Biochemist: The target is ribosome-associated translation inhibitor RaiA from Bacteroidota: MVIDFQSTNFKADRKLLDFISSKLAKLDHFHDRIVNATVYMKVDHVPDKNNKTLEIKINVADTQLFVTEHDRTFEAATDNALMALKNQLVKYKNRQVSS

The starting nanobody, numbered sequentially along its chain, is: QVQLVESGGGLVQAGGSLRLSCAASGRTYRIAAMGWFRQAQGKEREFVATIFWLSGDTYYTNSVKGRFTISRDDATNTVYLQMNSLKPEDTAIYYCAAPGGGAVFYVPRSSDYYYWGQGTQVTVSS

Predicted complex (target, then binder):
Amino acid sequence: MVIDFQSTNFKADRKLLDFISSKLAKLDHFHDRIVNATVYMKVDHVPDKNNKTLEIKINVADTQLFVTEHDRTFEAATDNALMALKNQLVKYKNRQVSS
Amino acid sequence: QVQLVESGGGLVQAGGSLRLSCAASGRTYRIAAMGWFRQAQGKEREFVATIFWLSGDTYYTNSVKGRFTISRDDATNTVYLQMNSLKPEDTAIYYCAAPGGGAVFYVPRSSDYYYWGQGTQVTVSS
């Protein structure tokens, strides 16, 4: 799976990108219809510790899935996003069978 | 939970313009997209436009592409639908909608959306 990273208002370090890549690789292993992913990351300039927003767009055959998570860390947001994507990929697979 | 409030509907002549607004409040930070659907009298609700929150990606139904523009204001959690070159067939109740938590498809269906506003009437006279 090819992964494109885009960050806004901060510079993502290599350890964070490797963490996200390893987590997405597990999703790709489970669902071999994933073509690529784009990971958008933003830090809001607010005093709240919960100021990290992560959105993952994945291309799956002829459609796209989006998930947005907000958390204290991008790592926690990534874990939540992968759970949501996994659940929806099961639903997508069922749509293909029924149609 | 999320509450959606539409405004900006009304009566307009063909060729005219309207701008719809949808203000979102509540637990909005996990909503990946917001969109507009419409329902003409005697017809099923149909998709109009969607915007994805962080990426800014947009998707339009073919009949409005080039005439309608969806946009957002992150500071106010508000989504806008600028409707130009309006036609009588655009007459409908317009609904703002948002998915629940979780992942959403790029090509939306109304069944993928959980939160709905009350709707705002748009009437285009010839």

Structural biologist: All the structures and binding effects discussed here are predictions rather than measurements.

Biochemist: Would W53R, A103E and R109W together make the nanobody bind any differently?

Structural biologist: Yes, more weakly, by prediction, so the start remains the running best. Originally, W53 in CDR2 grazes target E55. In CDR3, A103 lies against target L85 and Q88, and R109 sits near the like-charged target R95. The mutant has no reliable pose, so I cannot single out a cause.

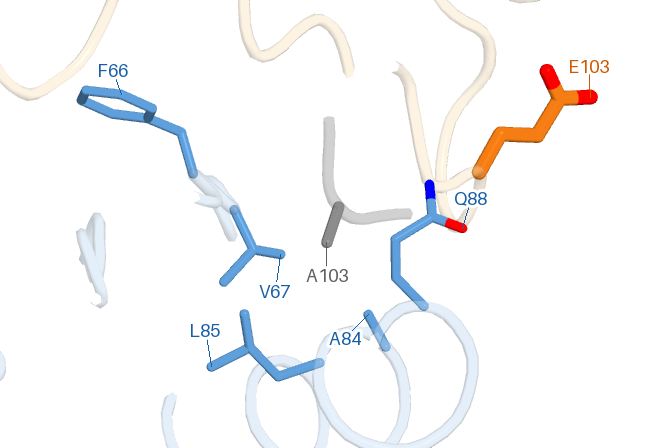
A103E overlaid on the earlier pose near target F66, V67, A84, L85 and Q88, with the old side chain gray, the new one orange and the target blue. Dashes in these pictures mark polar contacts in a single prediction; only those that persist from model to model count as bonds in the text.

Biochemist: Does the Y29F, G101A, V104A mutant hold the target more tightly?

Structural biologist: Seemingly yes, with a large predicted gain, and it becomes the running best. The pose shifts. In CDR3, V104 paired its backbone with target F66; now F105 does that, while A104 nestles among target V67, A84, L85 and Q88, hydrogen bonding to Q88 through its backbone. Alanine's small size may let it fit between strand and helix, though no substitution is isolated. In CDR1, F29 loses the tyrosine's contact with target H70, and R30 trades a salt bridge to target E69 for contact with H70. Position 101 has no lasting contact either way.

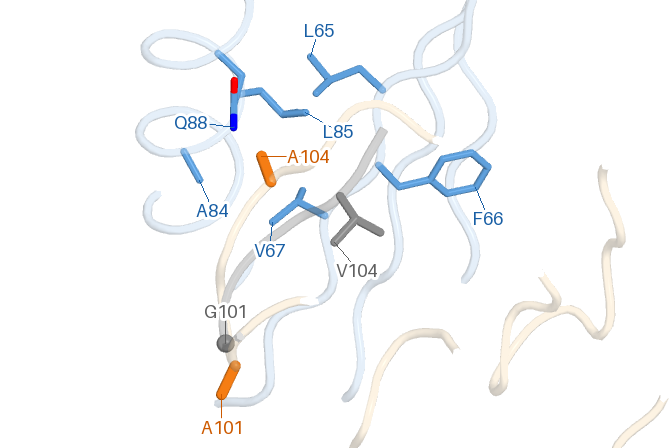
V104A and G101A, with the old binder overlaid on the new pose, near target L65, F66, V67, A84, L85 and Q88.

Biochemist: Is the D57E, T58I, A103E mutant a stronger binder than the running best?

Structural biologist: Yes, it is predicted to be stronger, and all three carry forward. E57 in CDR2 keeps aspartate's hydrogen bond to target Y40 and salt bridge to target K57. Its neighbor 58 stays off the target, and 103 still only brushes target F66 and V67. The contacts don't explain the gain, but glutamate at 103 is evidently tolerated in this pose.

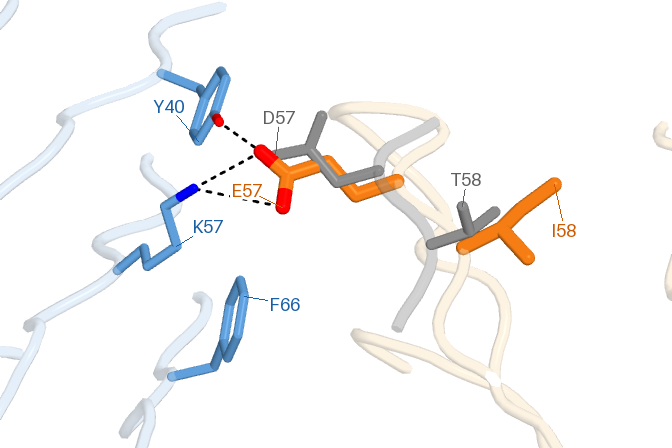
D57E and T58I near target Y40, K57 and F66.

Biochemist: What do S55N, V107S and D112N do to affinity?

Structural biologist: They lower it sharply in the prediction, and no dependable pose emerges. In the running best, S55 in CDR2 touches target Y40 and hydrogen bonds to target E55. In CDR3, V107 rests on target F66 and D112 hydrogen bonds to target Q88. Serine at 107 may cover that aromatic ring poorly, but any of the three could contribute.

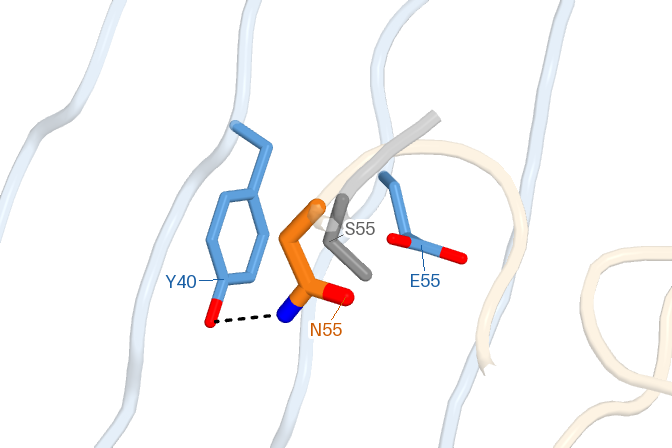
S55N near target Y40 and E55.

Biochemist: Should I prioritize F105W, R109E and D112Q when choosing binders to make?

Structural biologist: No, predicted binding falls steeply. W105 preserves the backbone pairing with target F66 and adds contact with target V67, and Q112 still hydrogen bonds to target Q88. E109 removes the like-charge encounter with target R95 but finds no steady partner. Those contacts look harmless and leave the loss unexplained.

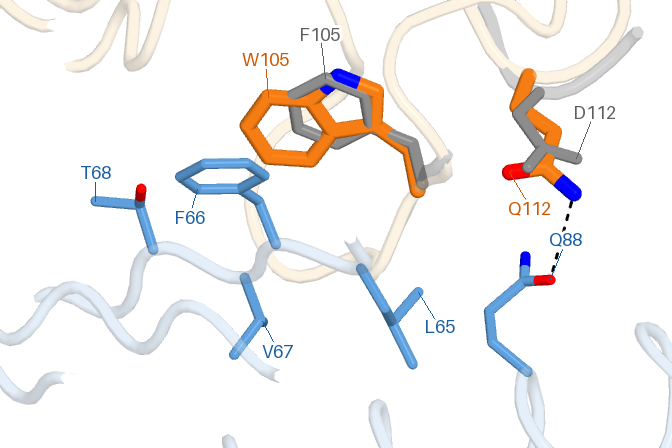
F105W and D112Q near target L65, F66, V67, T68 and Q88.

Biochemist: Assume F29N, E103L and A104L are introduced. Is binding predicted to drop?

Structural biologist: Yes, heavily. The pose moves, and L104 touches target L65 instead of occupying alanine's niche. Binder F105 loses its pairing with target F66. N29 gains a backbone hydrogen bond to target H70, while L103 makes only glancing contact. I suspect leucine is too bulky at 104, though it does not come alone.

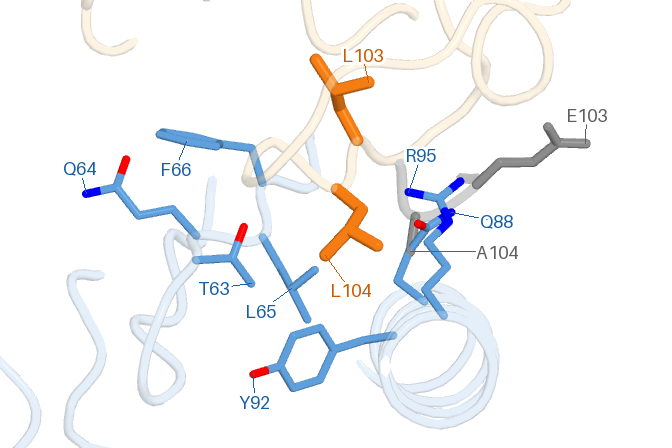
A104L and E103L, with the old binder overlaid on the new pose, near target T63, Q64, L65, F66, Q88, Y92 and R95.

Biochemist: Would F52N, F105W and Y106L change binding relative to the running best?

Structural biologist: Yes, it is modelled as much weaker, with no trustworthy pose. F52 in CDR2 and F105 in CDR3 both lie against target F66, and Y106 covers target T63, Q64 and L65. Replacing all three aromatics may disrupt that largely nonpolar contact.

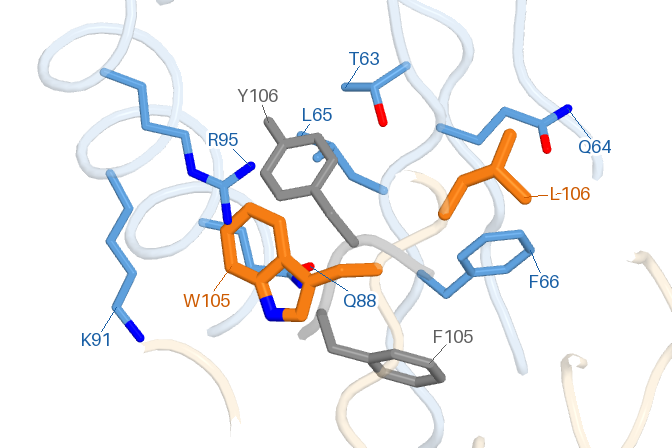
F105W and Y106L near target T63, Q64, L65, F66 and Q88.

Biochemist: Does the F52L mutant grip the target more tightly?

Structural biologist: Seemingly yes, by a wide predicted margin, making it the running best. Leucine keeps the contact with target F66 and adds target E55, while binder L54 now reaches target T53. This substitution stands alone, so it earns the credit. A smaller, still hydrophobic side chain probably lets CDR2 settle better against the target's strands.

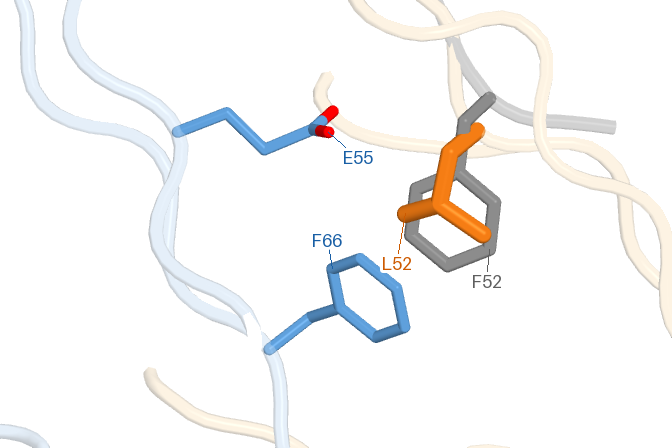
F52L near target E55 and F66.

Biochemist: Is the A104L, Y106L, D112T mutant stronger than the running best?

Structural biologist: No, it is predicted to be far weaker. L104 keeps target L85 and Q88 and adds L65, but loses V67, A84 and the hydrogen bond to Q88. Y106 spanned target T63, L65, Q88 and Y92, whereas leucine reaches only L65. T112 no longer bonds to Q88, and binder V107 loses its backbone pairing with target Q64. New contacts with target T68 apparently cannot compensate.

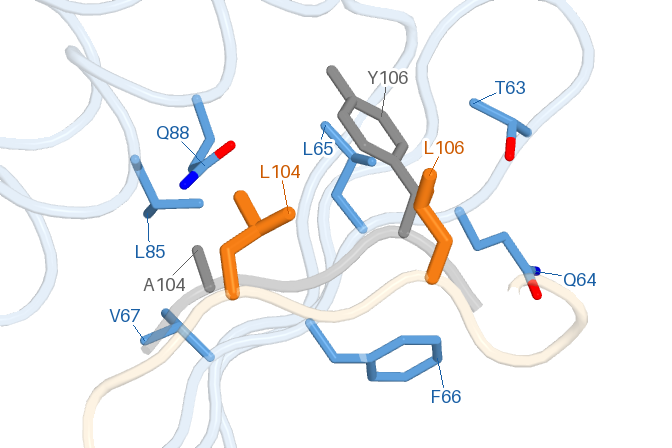
A104L and Y106L near target T63, Q64, L65, F66, V67, L85 and Q88.

Biochemist: What do A32L, Y59T and F105D do to affinity?

Structural biologist: They cut the computed affinity severely and leave the pose uncertain. A32 in CDR1 skims target E55 and T68, Y59 in CDR2 leans on target Q64 and F66, and F105 also contacts F66. Trading two rings for small polar or charged groups could strip cover from F66, but the effects can't be separated here.

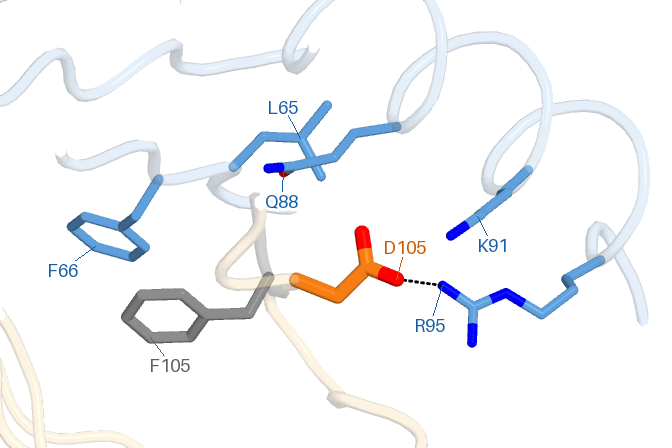
F105D near target L65, F66, Q88, K91 and R95.

Biochemist: Should I prioritize P108Y?

Structural biologist: There is no particular reason to; predicted binding is about unchanged, so proline stays. This CDR3 proline hardly reaches target T63. Tyrosine rests against it and hydrogen bonds to target Q64, while binder R109 gains contact with target Y92. Extra contacts need not bring extra affinity.

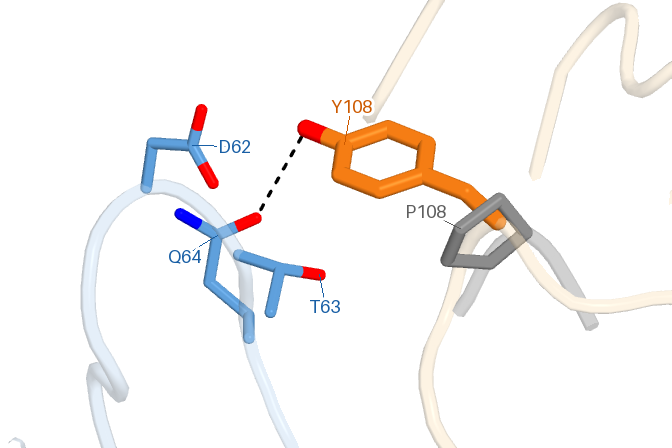
P108Y near target D62, T63 and Q64.

Biochemist: Assume L52V is introduced. Is binding predicted to drop?

Structural biologist: No, it is predicted to stay roughly level, and leucine is retained. Valine holds target F66 but loses target E55. Binder L54 swaps its contact with target T53 for a backbone hydrogen bond to E55. Either aliphatic side chain seems to suit 52, suggesting that modest size matters more than touching E55.

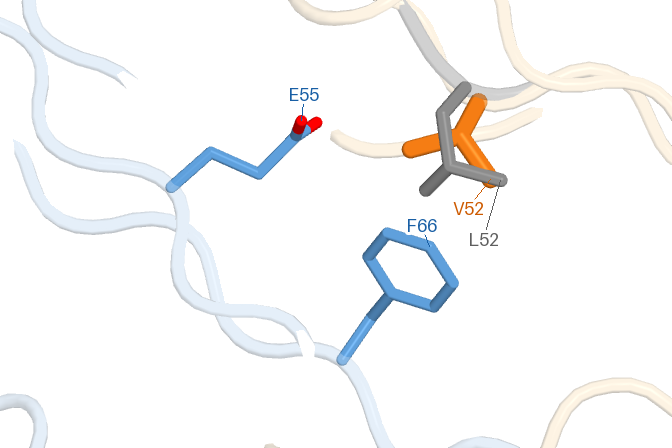
L52V near target E55 and F66.

Biochemist: Would S55T, Y59I and D112L make any difference to binding?

Structural biologist: Yes, the model has it binding more weakly. T55 keeps target Y40 but loses the hydrogen bond to target E55. I59 keeps target F66 but not Q64, and L112 touches target Q88 without a side chain able to hydrogen bond. Binder E57 also loses its bond to Y40. The thinning of polar contacts plausibly explains the decline.

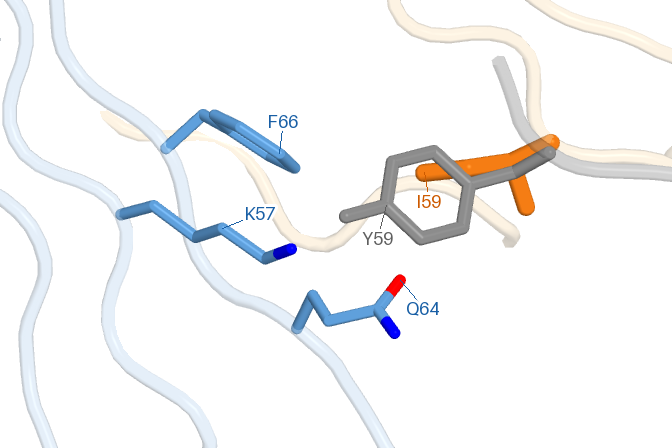
Y59I near target K57, Q64 and F66.

Biochemist: Does the L54I, A104E, D112A mutant hold on more tightly?

Structural biologist: Seemingly not; its predicted grip loosens greatly, and it cannot be placed reliably. L54 in CDR2 had spread across target Y40, K42, T53 and E55, and D112 had bonded to target Q88. Glutamate at 104 would put bulk and charge into a largely nonpolar niche, making it my main suspect, though unproven.

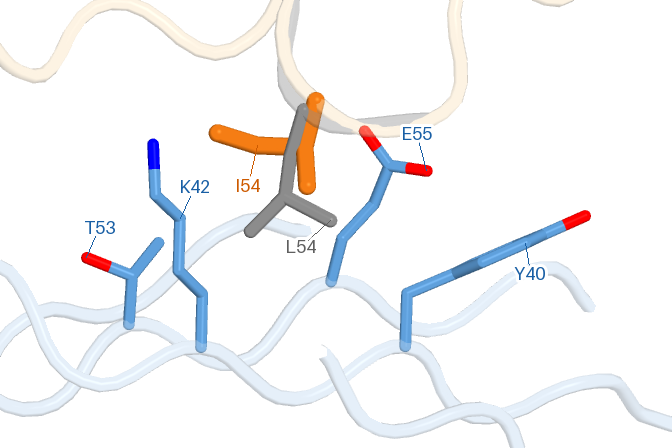
L54I overlaid on the earlier pose near target Y40, K42, T53 and E55.

Biochemist: Is the Y106T mutant stronger than the running best?

Structural biologist: No, it is predicted to be weaker. Threonine keeps target L65 but loses T63, Q88 and Y92. Binder V107's backbone pairing with target Q64 also goes, although binder R109 gains contact with target R95. The long aromatic side chain appears to bridge strand and helix, and may steady the neighboring backbone.

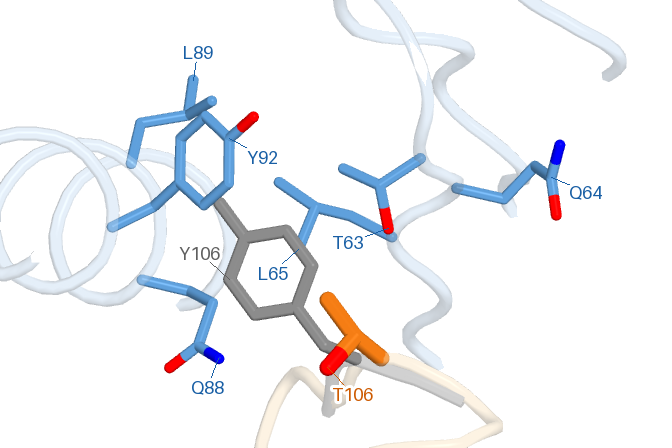
Y106T near target T63, Q64, L65, Q88, L89 and Y92.

Biochemist: What do L52W, A104Y and R109D do to affinity?

Structural biologist: Predicted affinity plunges, with no credible pose. Large rings replace L52, beside target E55 and F66, and A104, between the target's strand and helix. Crowding at either site would fit the earlier mutants. Aspartate at 109 might in principle suit target R95, but no benefit is visible in this combination.

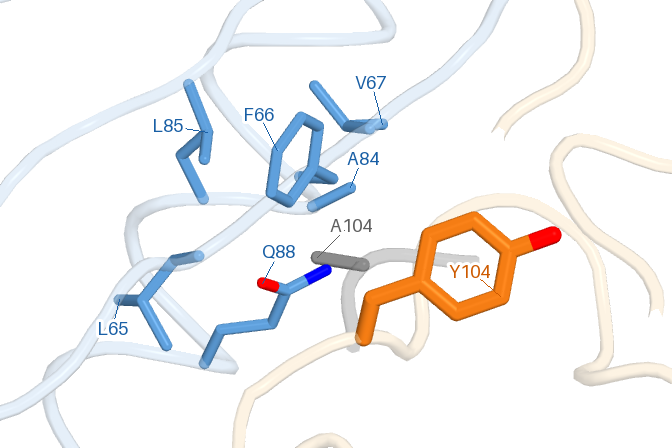
A104Y near target L65, F66, V67, A84, L85 and Q88.

Biochemist: Should I prioritize A32L on its own?

Structural biologist: No, expected binding falls drastically, and the model finds no convincing pose. Alanine here only just touches target E55 and T68, so I infer that there is little room for leucine, either against the target or among the binder's own loops. This substitution could by itself account for the earlier loss with Y59T and F105D.

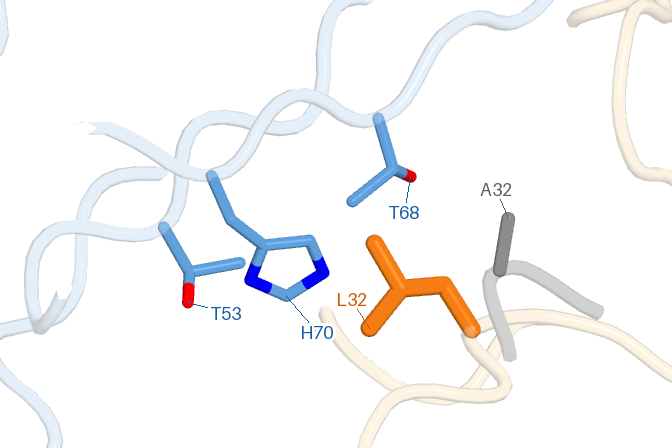
A32L overlaid on the earlier pose near target T53, T68 and H70.

Biochemist: Assume L54Y, S55N and Y106D are introduced. Is binding predicted to drop?

Structural biologist: Yes, it is predicted to drop. Y54 keeps target T53 but leaves Y40, K42 and E55 for T68 and H70. D106 retains only target T63, echoing the lost reach of threonine. N55 preserves serine's contacts, so asparagine can be accommodated there. New salt bridges from binder R30 to target D48 and binder D112 to target R95 apparently do not offset the losses.

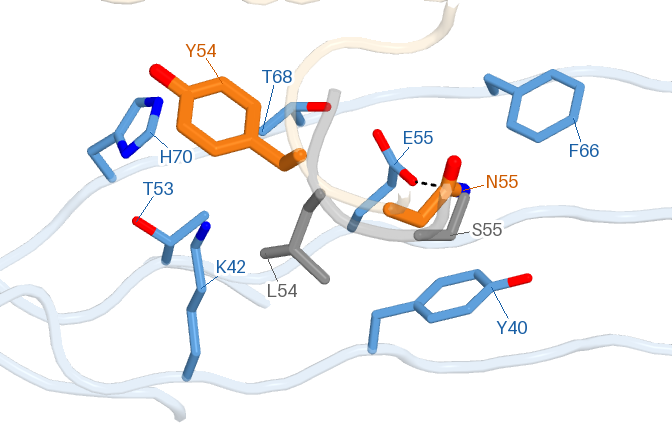
L54Y and S55N near target Y40, K42, T53, E55, F66, T68 and H70.

Biochemist: Which design is best overall?

Structural biologist: The one carrying Y29F, F52L, D57E, T58I, G101A, A103E and V104A. It has a confidently modelled interface and is predicted to bind far better than the start: QVQLVESGGGLVQAGGSLRLSCAASGRTFRIAAMGWFRQAQGKEREFVATILWLSGEIYYTNSVKGRFTISRDDATNTVYLQMNSLKPEDTAIYYCAAPGAGEAFYVPRSSDYYYWGQGTQVTVSS

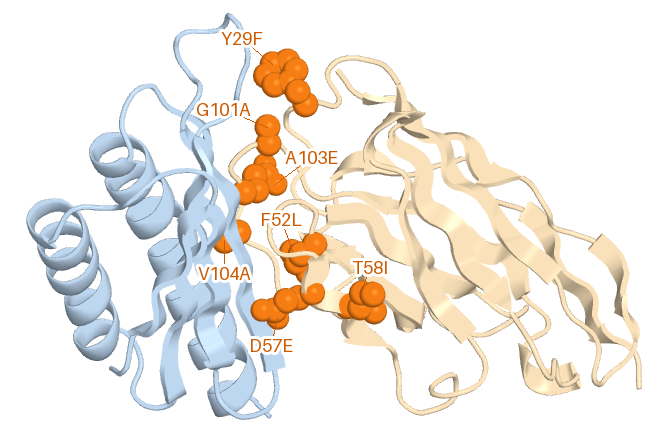
The whole final complex, with the target pale blue, the binder pale orange and side chains that differ from the start as orange spheres.

Biochemist: What does this target want from a binder?

Structural biologist: The predictions favor a CDR3 that runs along the target's strand, with F105 and V107 pairing their backbones with target F66 and Q64. They favor a small alanine at 104 beside target V67, A84 and L85, tyrosine at 106 reaching to target Y92, and D112 bonding to target Q88.

In CDR2, they favor leucine or valine at 52 and tyrosine at 59 against target F66, with leucine at 54 across the neighboring strands. A hydrogen bond donor at 55 suits target E55, and an acid at 57 suits target K57.

They disfavor leucine at 32 and shortening Y106, both seen in isolation. Bulk at 104 and tryptophan or aspartate at 105 also fare badly, though only in combinations. Enlarging 108 to add contacts brings no predicted gain.